A leucine on the side of a helix lay at the center of the site that a nanobody covered on an Xcc1710-like domain-containing protein. Beside it were a short, glycine-rich loop, a pair of strands and a loop carrying an arginine.

Target sequence: MPLNQEHPDYTYALRAADGRHAKVNEQILQQSFILMPDELVEHWPVPSLGQLQPAHMDAVLALNPAVILLGTGERQQFPSTDVLAACLTRGIGLEAMTNAAAARTYNVLASEGRRVALAMIVGG

Starting nanobody: QVKLEESGGGLVQAGGSLRLSCAASGRTFSSSAMGWFRQTPGKERELVAAIFDPGGILHYADSVKGRFTISRDNAKSTVYLQMNSLKPEDTAVYYCAAIDPLVLKFYWGPGTQVTVSS

The predicted pose of the binder on its target:
């Protein structure tokens, strides 16, 4: 269940998310994307978790986040340890969760002023 | 707050062994990842070994595979790094790190010096 914030104090809020689409403010996204409170990267070339490689995290890490949330679709799934290590090497943790949970957690962290990056896998 | 403190560093001859410990203290602690980093002067800090949860899945840098073993005692909130067949190139400050999944924060210890003499 996405968080509903009637009056967010950051630019991009997650309004809804599942494994096939997400609503960022009024925009519907049907492909994987990267979101920061102040920036949206609409295309992230990771259509499924099984295709996620360490190098795909370069685009996320380039945004200099303090924490990464990985939305893995309708079910919580876990990336390879190589993907996790690519983030950890930079001193940045990655937490994998369902897209719905990631959207809720993202909104909370963004409202707290934290530099959260949400990398959401949307496919289908 | 979680605090990490390393111990077990020191001077050792090449070919020797050391065991590092990292104790977590503060509130009841759980982690999604714990690991060891090292840093030599003039270089960026590098990941040496990590334990990723769930599953306790281990990861090692290529430079230490077969020589170092990471392990953990969850009851004591402690992670260990057994370092065998040490080389002068392993000389560095070794840092413990952990991710607290409750608050989604990354914590570092202050580091412990390991010096391997030839």
């Amino acid at each position: 269940m996405p968080l509903n914030q009637e009056h967010p104090d950051y630019t991009y809020a997650l309004r809804a998310a599942d494994g096939r689409h997400a609503k960022v403010n009024e925009q519907i996204l049907q492909q994987s994307f990267i979101l920061m409170p102040d920036e949206l990267v609409e295309h992230w070339p990771v259509p499924s978790l099984g295709q996620l490689q360490p190098a795909h995290m370069d685009a996320v890490l380039a945004l200099n986040p303090a924490v990464i949330l990985l939305g893995t679709g309708e079910r919580q799934q876990f990336p390879s340890t190589d993907v996790l290590a690519a983030c950890l090497t930079r001193g940045i943790g990655l937490e994998a969760m369902t897209n719905a949970a990631a959207a809720r957690t993202y909104n909370v962290l963004a409202s707290e002023g934290r530099r959260v990056a949400l990398a959401m896998i949307v496919g289908g | 707050q979680v605090k990490l403190e390393e111990s077990g560093g020191g001077l050792v001859q090449a070919g020797g062994s050391l065991r590092l410990s990292c104790a977590a203290s503060g509130r009841t602690f759980s982690s999604s990842a714990m690991g060891w980093f090292r840093q030599t002067p003039g270089k960026e800090r590098e990941l040496v070994a990590a334990i990723f949860d769930p599953g306790g899945i281990l990861h090692y840098a290529d430079s230490v595979k077969g020589r170092f073993t990471i392990s953990r005692d969850n009851a004591k909130s402690t992670v260990y790094l057994q370092m065998n067949s040490l080389k002068p190139e392993d000389t560095a400050v070794y840092y413990c790190a952990a991710i607290d999944p409750l608050v989604l924060k990354f914590y570092w210890g202050p580091g412990t010096q390991v010096t391997v003499s030839s």

Residues are numbered sequentially along each chain, not by an antibody convention. Nothing was measured at the bench: the structures were computed, and each outcome was judged by how a prediction model rated the interface.

In the starting complex, the binder's framework residues F37 and L47 and its CDR2 covered the target helix bearing that leucine, L88. CDR3 reached toward the target's G93, E95 and R114. Each mutant was made from the running best, initially the starting nanobody, and compared with it.

The first substitution, F52L, replaced a CDR2 ring that rested on the target's T81, L84, A85 and L88. The mutant was a far poorer predicted binder. It could not be placed on the target with confidence, which suggested that leucine, although hydrophobic, was too small to cover this helical face.

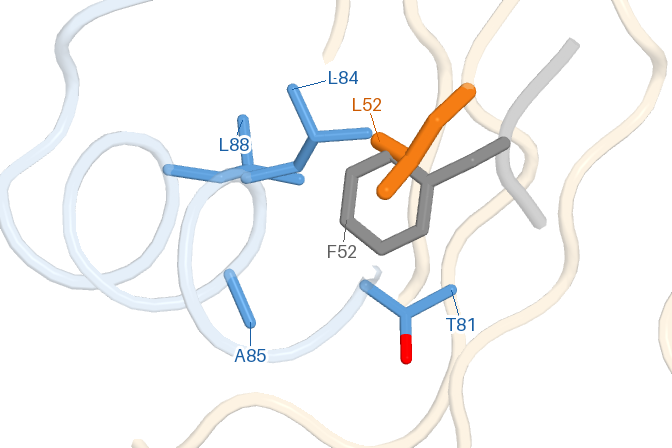
F52L beside target T81, L84, A85 and L88, with the old side chain in gray, the new one in orange and target residues in blue. The close-ups each come from a single predicted structure, whose polar contacts are dashed; the text follows the consensus of the predictions, so the two can differ.

In CDR3, F106K removed a ring lying against target L88 and G91. It was expected to reduce affinity sharply. Lysine still reached G91 but lost L88, probably because a charged side chain was a poor partner for this nonpolar surface.

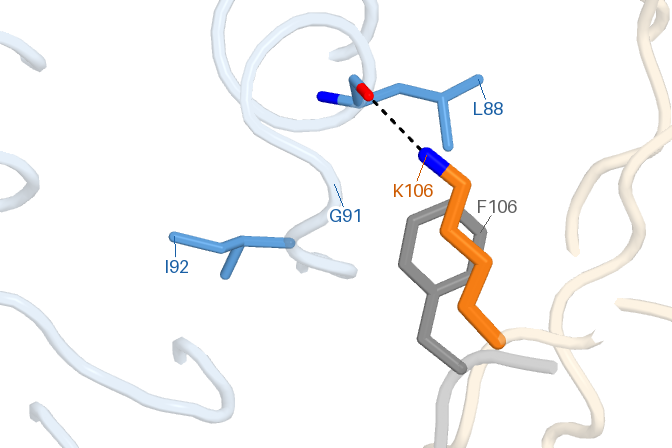
F106K with target L88, G91 and I92.

V103D altered a CDR3 residue whose backbone formed a hydrogen bond with target R114. Predicted affinity was essentially unchanged. The bond persisted, as a main-chain interaction can when the side chain is swapped, and the acid formed no salt bridge with the arginine.

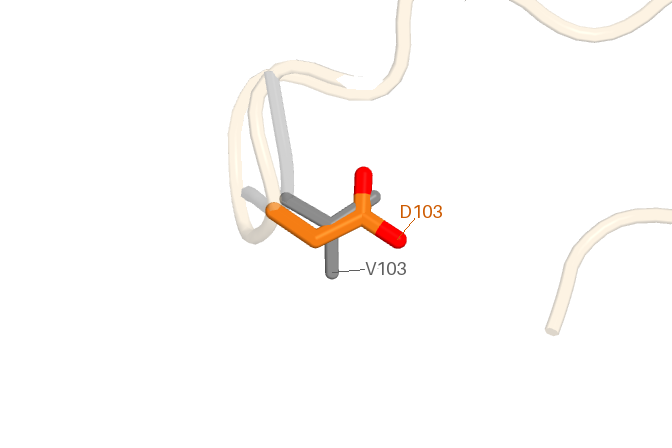
V103D, with no target residue close enough to show.

I57G stripped away a CDR2 side chain that leaned on target T81. This mutant came out ahead in the prediction and became the running best. Glycine hardly grazed T81, and binder F37 lost its contact with target T89, so the contacts did not explain the gain. Added flexibility may have helped the loop settle.

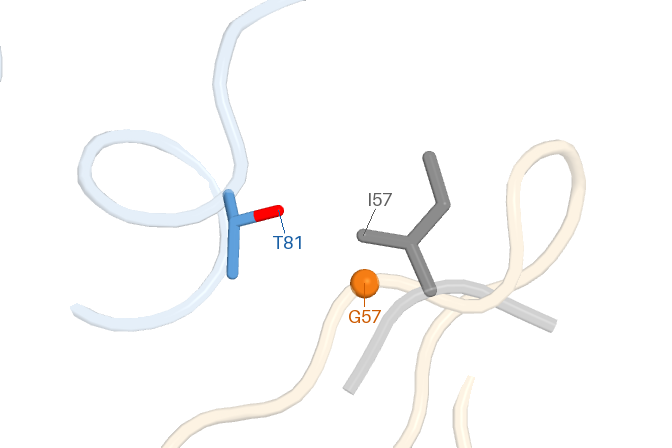
I57G next to target T81.

With G57 in place, L104K changed a CDR3 leucine that lay against target E95 and hydrogen-bonded to R114 through its backbone. The mutant was predicted to bind much more weakly. Lysine kept the bond but left E95 for target V67. Despite the nearby glutamate, the charge was probably unwelcome among the hydrophobic side chains there.

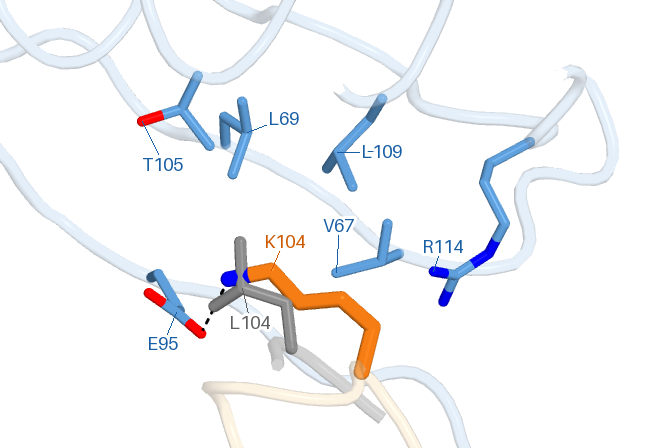
L104K among target V67, L69, E95, T105, L109 and R114.

L58A shortened a CDR2 residue that only brushed target T81. The result was inferior by the score. Alanine was just as peripheral, but its neighbors shifted: binder F52 lost target A85, while binder H59 gained a hydrogen bond to target D82 and binder F37 regained target T89. A larger side chain may have been needed to support the loop.

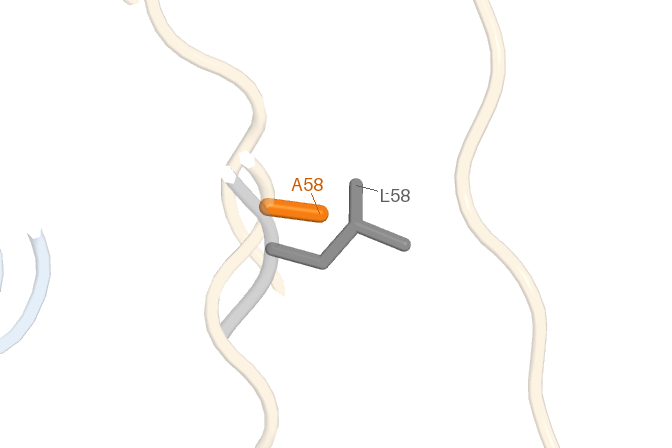
L58A, with no target residue within drawing range.

F106M exchanged the ring on target L88 and G91 for a flexible, sulfur-containing chain. It was expected to enhance affinity and was carried forward with I57G. Methionine kept both contacts, and binder L104 now rested on target L109. Unlike lysine, it preserved a nonpolar surface, and it may have fitted the space more easily than a rigid ring.

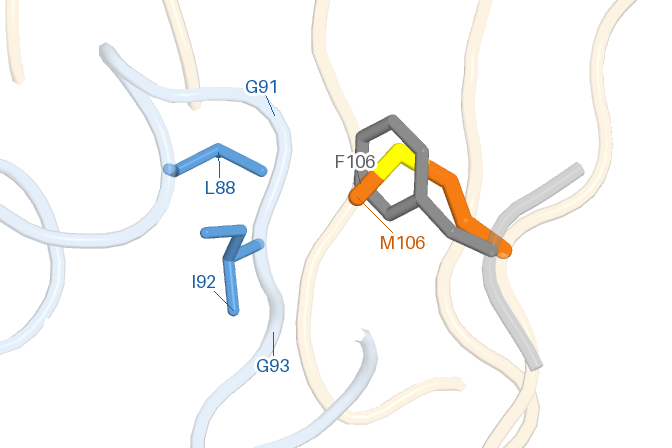
F106M with target L88, G91, I92 and G93.

F52M put the same side chain in place of the ring spanning target T81, L84, A85 and L88. The mutant came out far behind in the prediction. Methionine kept T81 and L84 and reached target F78, but gave up A85 and L88. Contacts rearranged elsewhere too, and the hydrogen bond from binder S32 to target E95 was lost. Together with F52L, this implied that the helix needed a broad, flat partner.

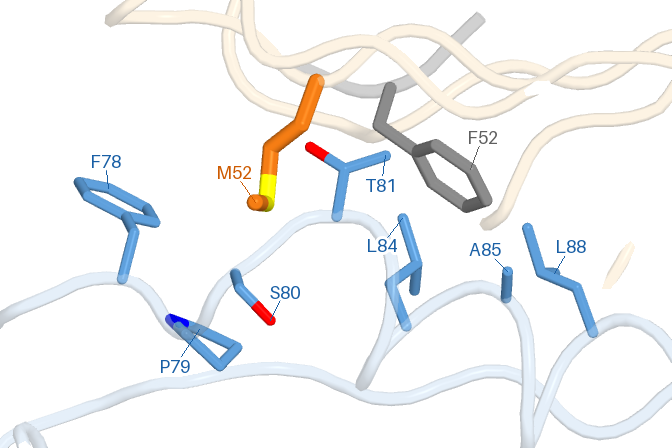
F52M near target F78, T81, L84, A85 and L88.

P101Y replaced a CDR3 proline that scarcely reached target E95. Predicted binding was weaker. Tyrosine made no more contact than proline had, leaving the loss unexplained, though its bulk may have suited the loop poorly.

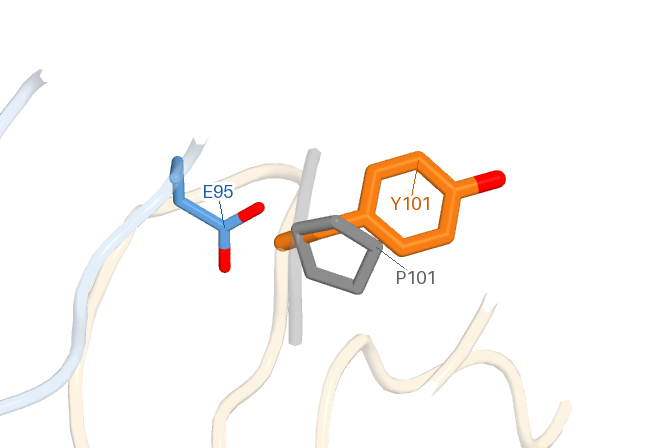
P101Y beside target E95.

I99F enlarged a CDR3 residue that, in the running best, made only glancing contact with target L88, G93 and E95. The mutant was a better predicted binder and became the new running best. The ring settled on target V67, G93 and L94, and binder L104 gained target L69. Glycine has no side chain, so G93 probably left room for a ring to lie close against the target. This packing apparently outweighed the loss of the bond from binder S32 to target E95 and of the contact between binder M106 and target G91.

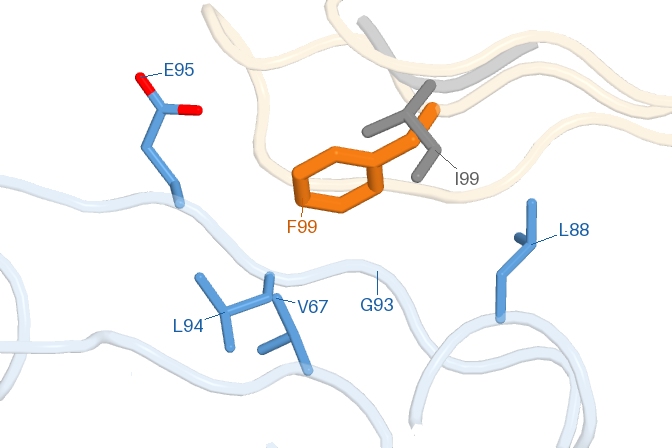
I99F with target V67, L88, G93, L94 and E95.

On this I57G/I99F/F106M background, L58V trimmed the leucine at the fringe of target T81. The prediction hardly moved. Valine also stayed at the fringe, and perhaps retained enough bulk to give the support that alanine had not.

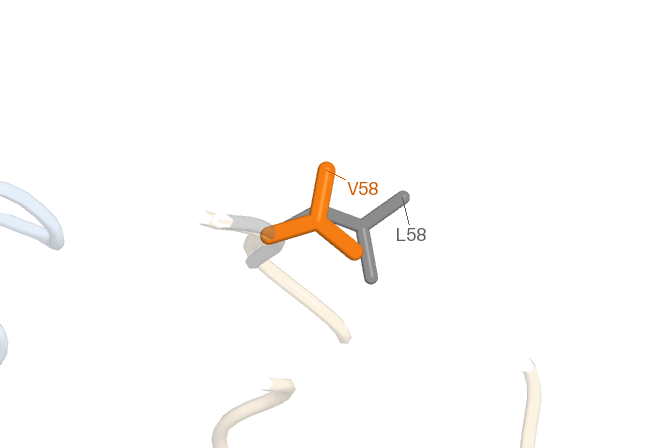
L58V, with no target residue near enough to appear.

P54A removed a CDR2 proline that sat against target F78. The mutant was level with the running best by the score. Alanine kept the contact, suggesting that a small nonpolar group sufficed.

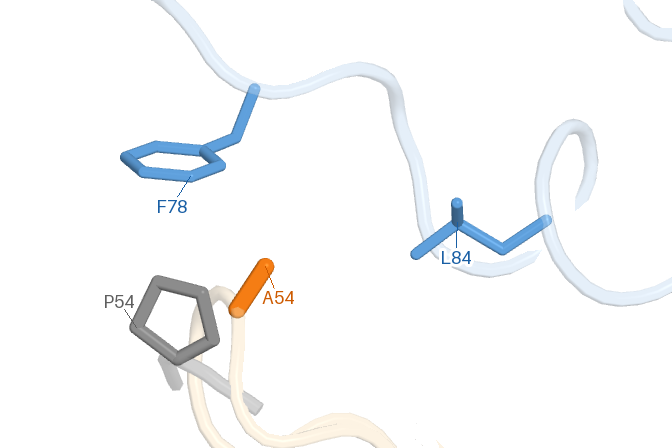
P54A near target F78 and L84.

F99P replaced the ring covering target V67, G93 and L94. A large drop in affinity was predicted. Proline touched only G93; it lacked the reach of phenylalanine, and its constrained backbone may also have distorted CDR3.

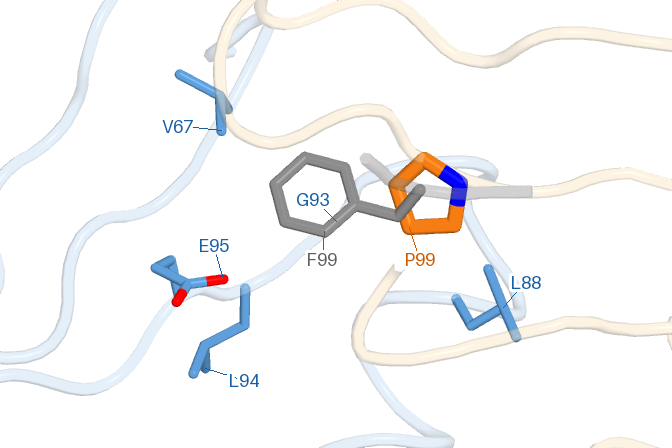
F99P with target V67, L88, G93, L94 and E95.

V103E placed a longer acid at the position whose backbone bonded to target R114. It came out neither ahead nor behind in the prediction. As with aspartate, the backbone bond was the only contact, so the side chain seemed to matter little.

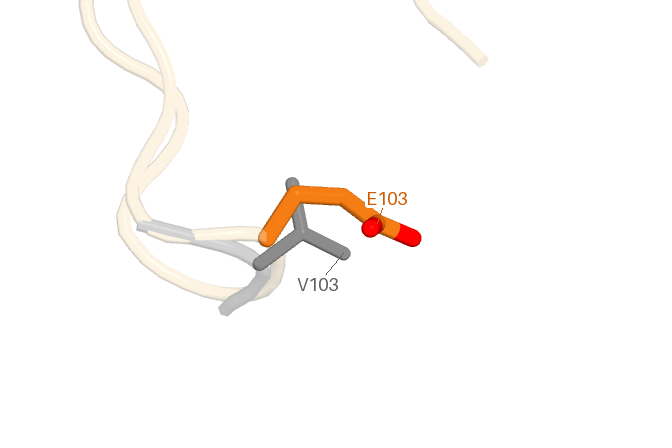
V103E, with no target residue close enough to include.

L104V shortened the leucine that by then touched target L69, E95 and L109 and bonded to R114 through its backbone. The mutant was a poorer predicted binder. Valine kept the bond and L109 but traded L69 and E95 for target V67, and binder K105 slipped off R114. Taken with L104K, this suggested that the position needed both the length and the nonpolar character of leucine.

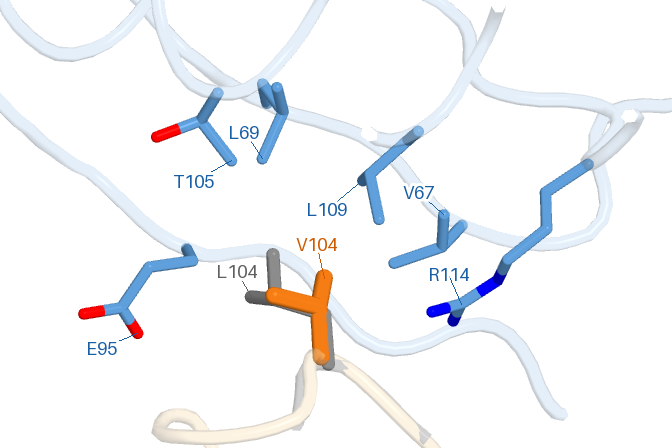
L104V among target V67, L69, E95, T105, L109 and R114.

P101K introduced a positive charge where proline skimmed target E95. Expected affinity stayed about the same. Lysine lay against E95 without forming a salt bridge, and binder S32 recovered its bond to that glutamate, but binder L104 lost target L69. These changes may have canceled out. Since lysine was tolerated, the earlier tyrosine result probably did not reflect a need for proline.

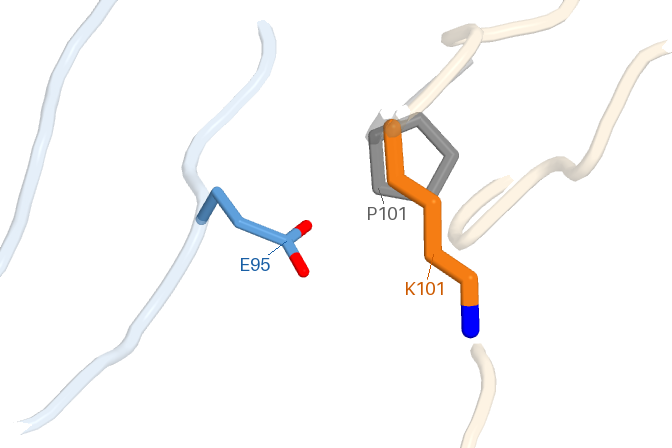
P101K beside target E95.

L58F put a ring at the position bordering target T81. The score showed no real difference. Phenylalanine remained almost out of contact, consistent with a position that needed some hydrophobic bulk but no particular shape.

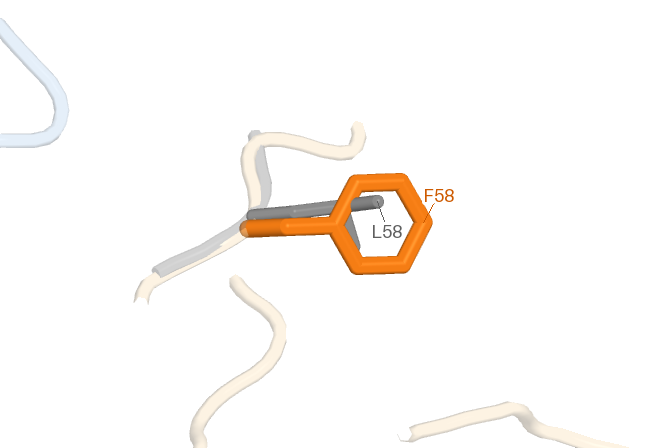
L58F, with no target residue in range to draw.

K105I replaced a CDR3 lysine that lay along target R114. Predicted binding was about as tight as before. Isoleucine largely withdrew from the arginine, so that contact probably contributed little.

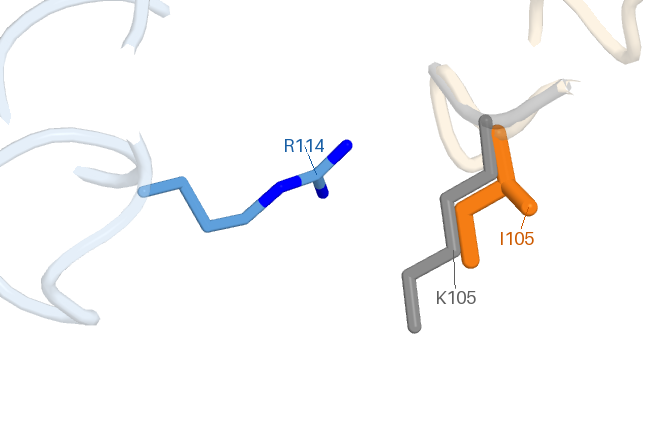
K105I next to target R114.

The best design overall was I57G/I99F/F106M. It was far superior to the starting nanobody by the score, and its interface was predicted with confidence.

Final sequence: QVKLEESGGGLVQAGGSLRLSCAASGRTFSSSAMGWFRQTPGKERELVAAIFDPGGGLHYADSVKGRFTISRDNAKSTVYLQMNSLKPEDTAVYYCAAFDPLVLKMYWGPGTQVTVSS

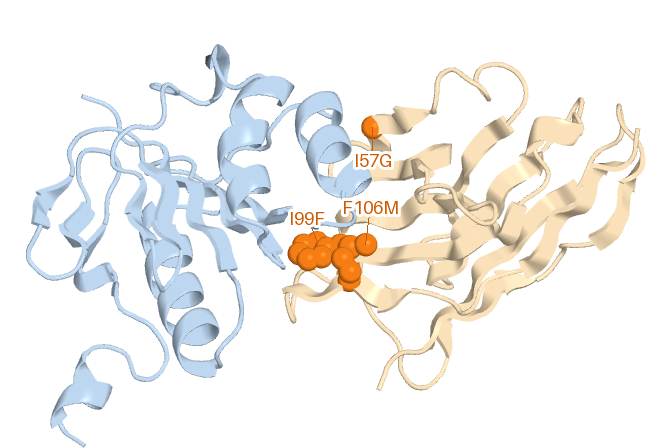
The final complex, with the target in pale blue, the binder in pale orange and the side chains that differ from the start as orange spheres.

Against this target, the predictions favored well-fitted nonpolar side chains at four binder positions. They called for phenylalanine at 52 across the helix from target T81 to L88, phenylalanine at 99 over target V67, G93 and L94, leucine at 104 against target L69, E95 and L109, and methionine at 106 on target L88. Binder F37 and L47 completed the cover of the helix, while the backbone at 103 and 104 held target R114. Glycine was preferred to isoleucine at binder position 57, and positions 54, 103 and 105 tolerated the changes tried. The substitutions to avoid, by these predictions, were nonaromatic replacements at 52, lysine at 104 or 106, valine at 104, proline at 99, tyrosine at 101 and alanine at 58.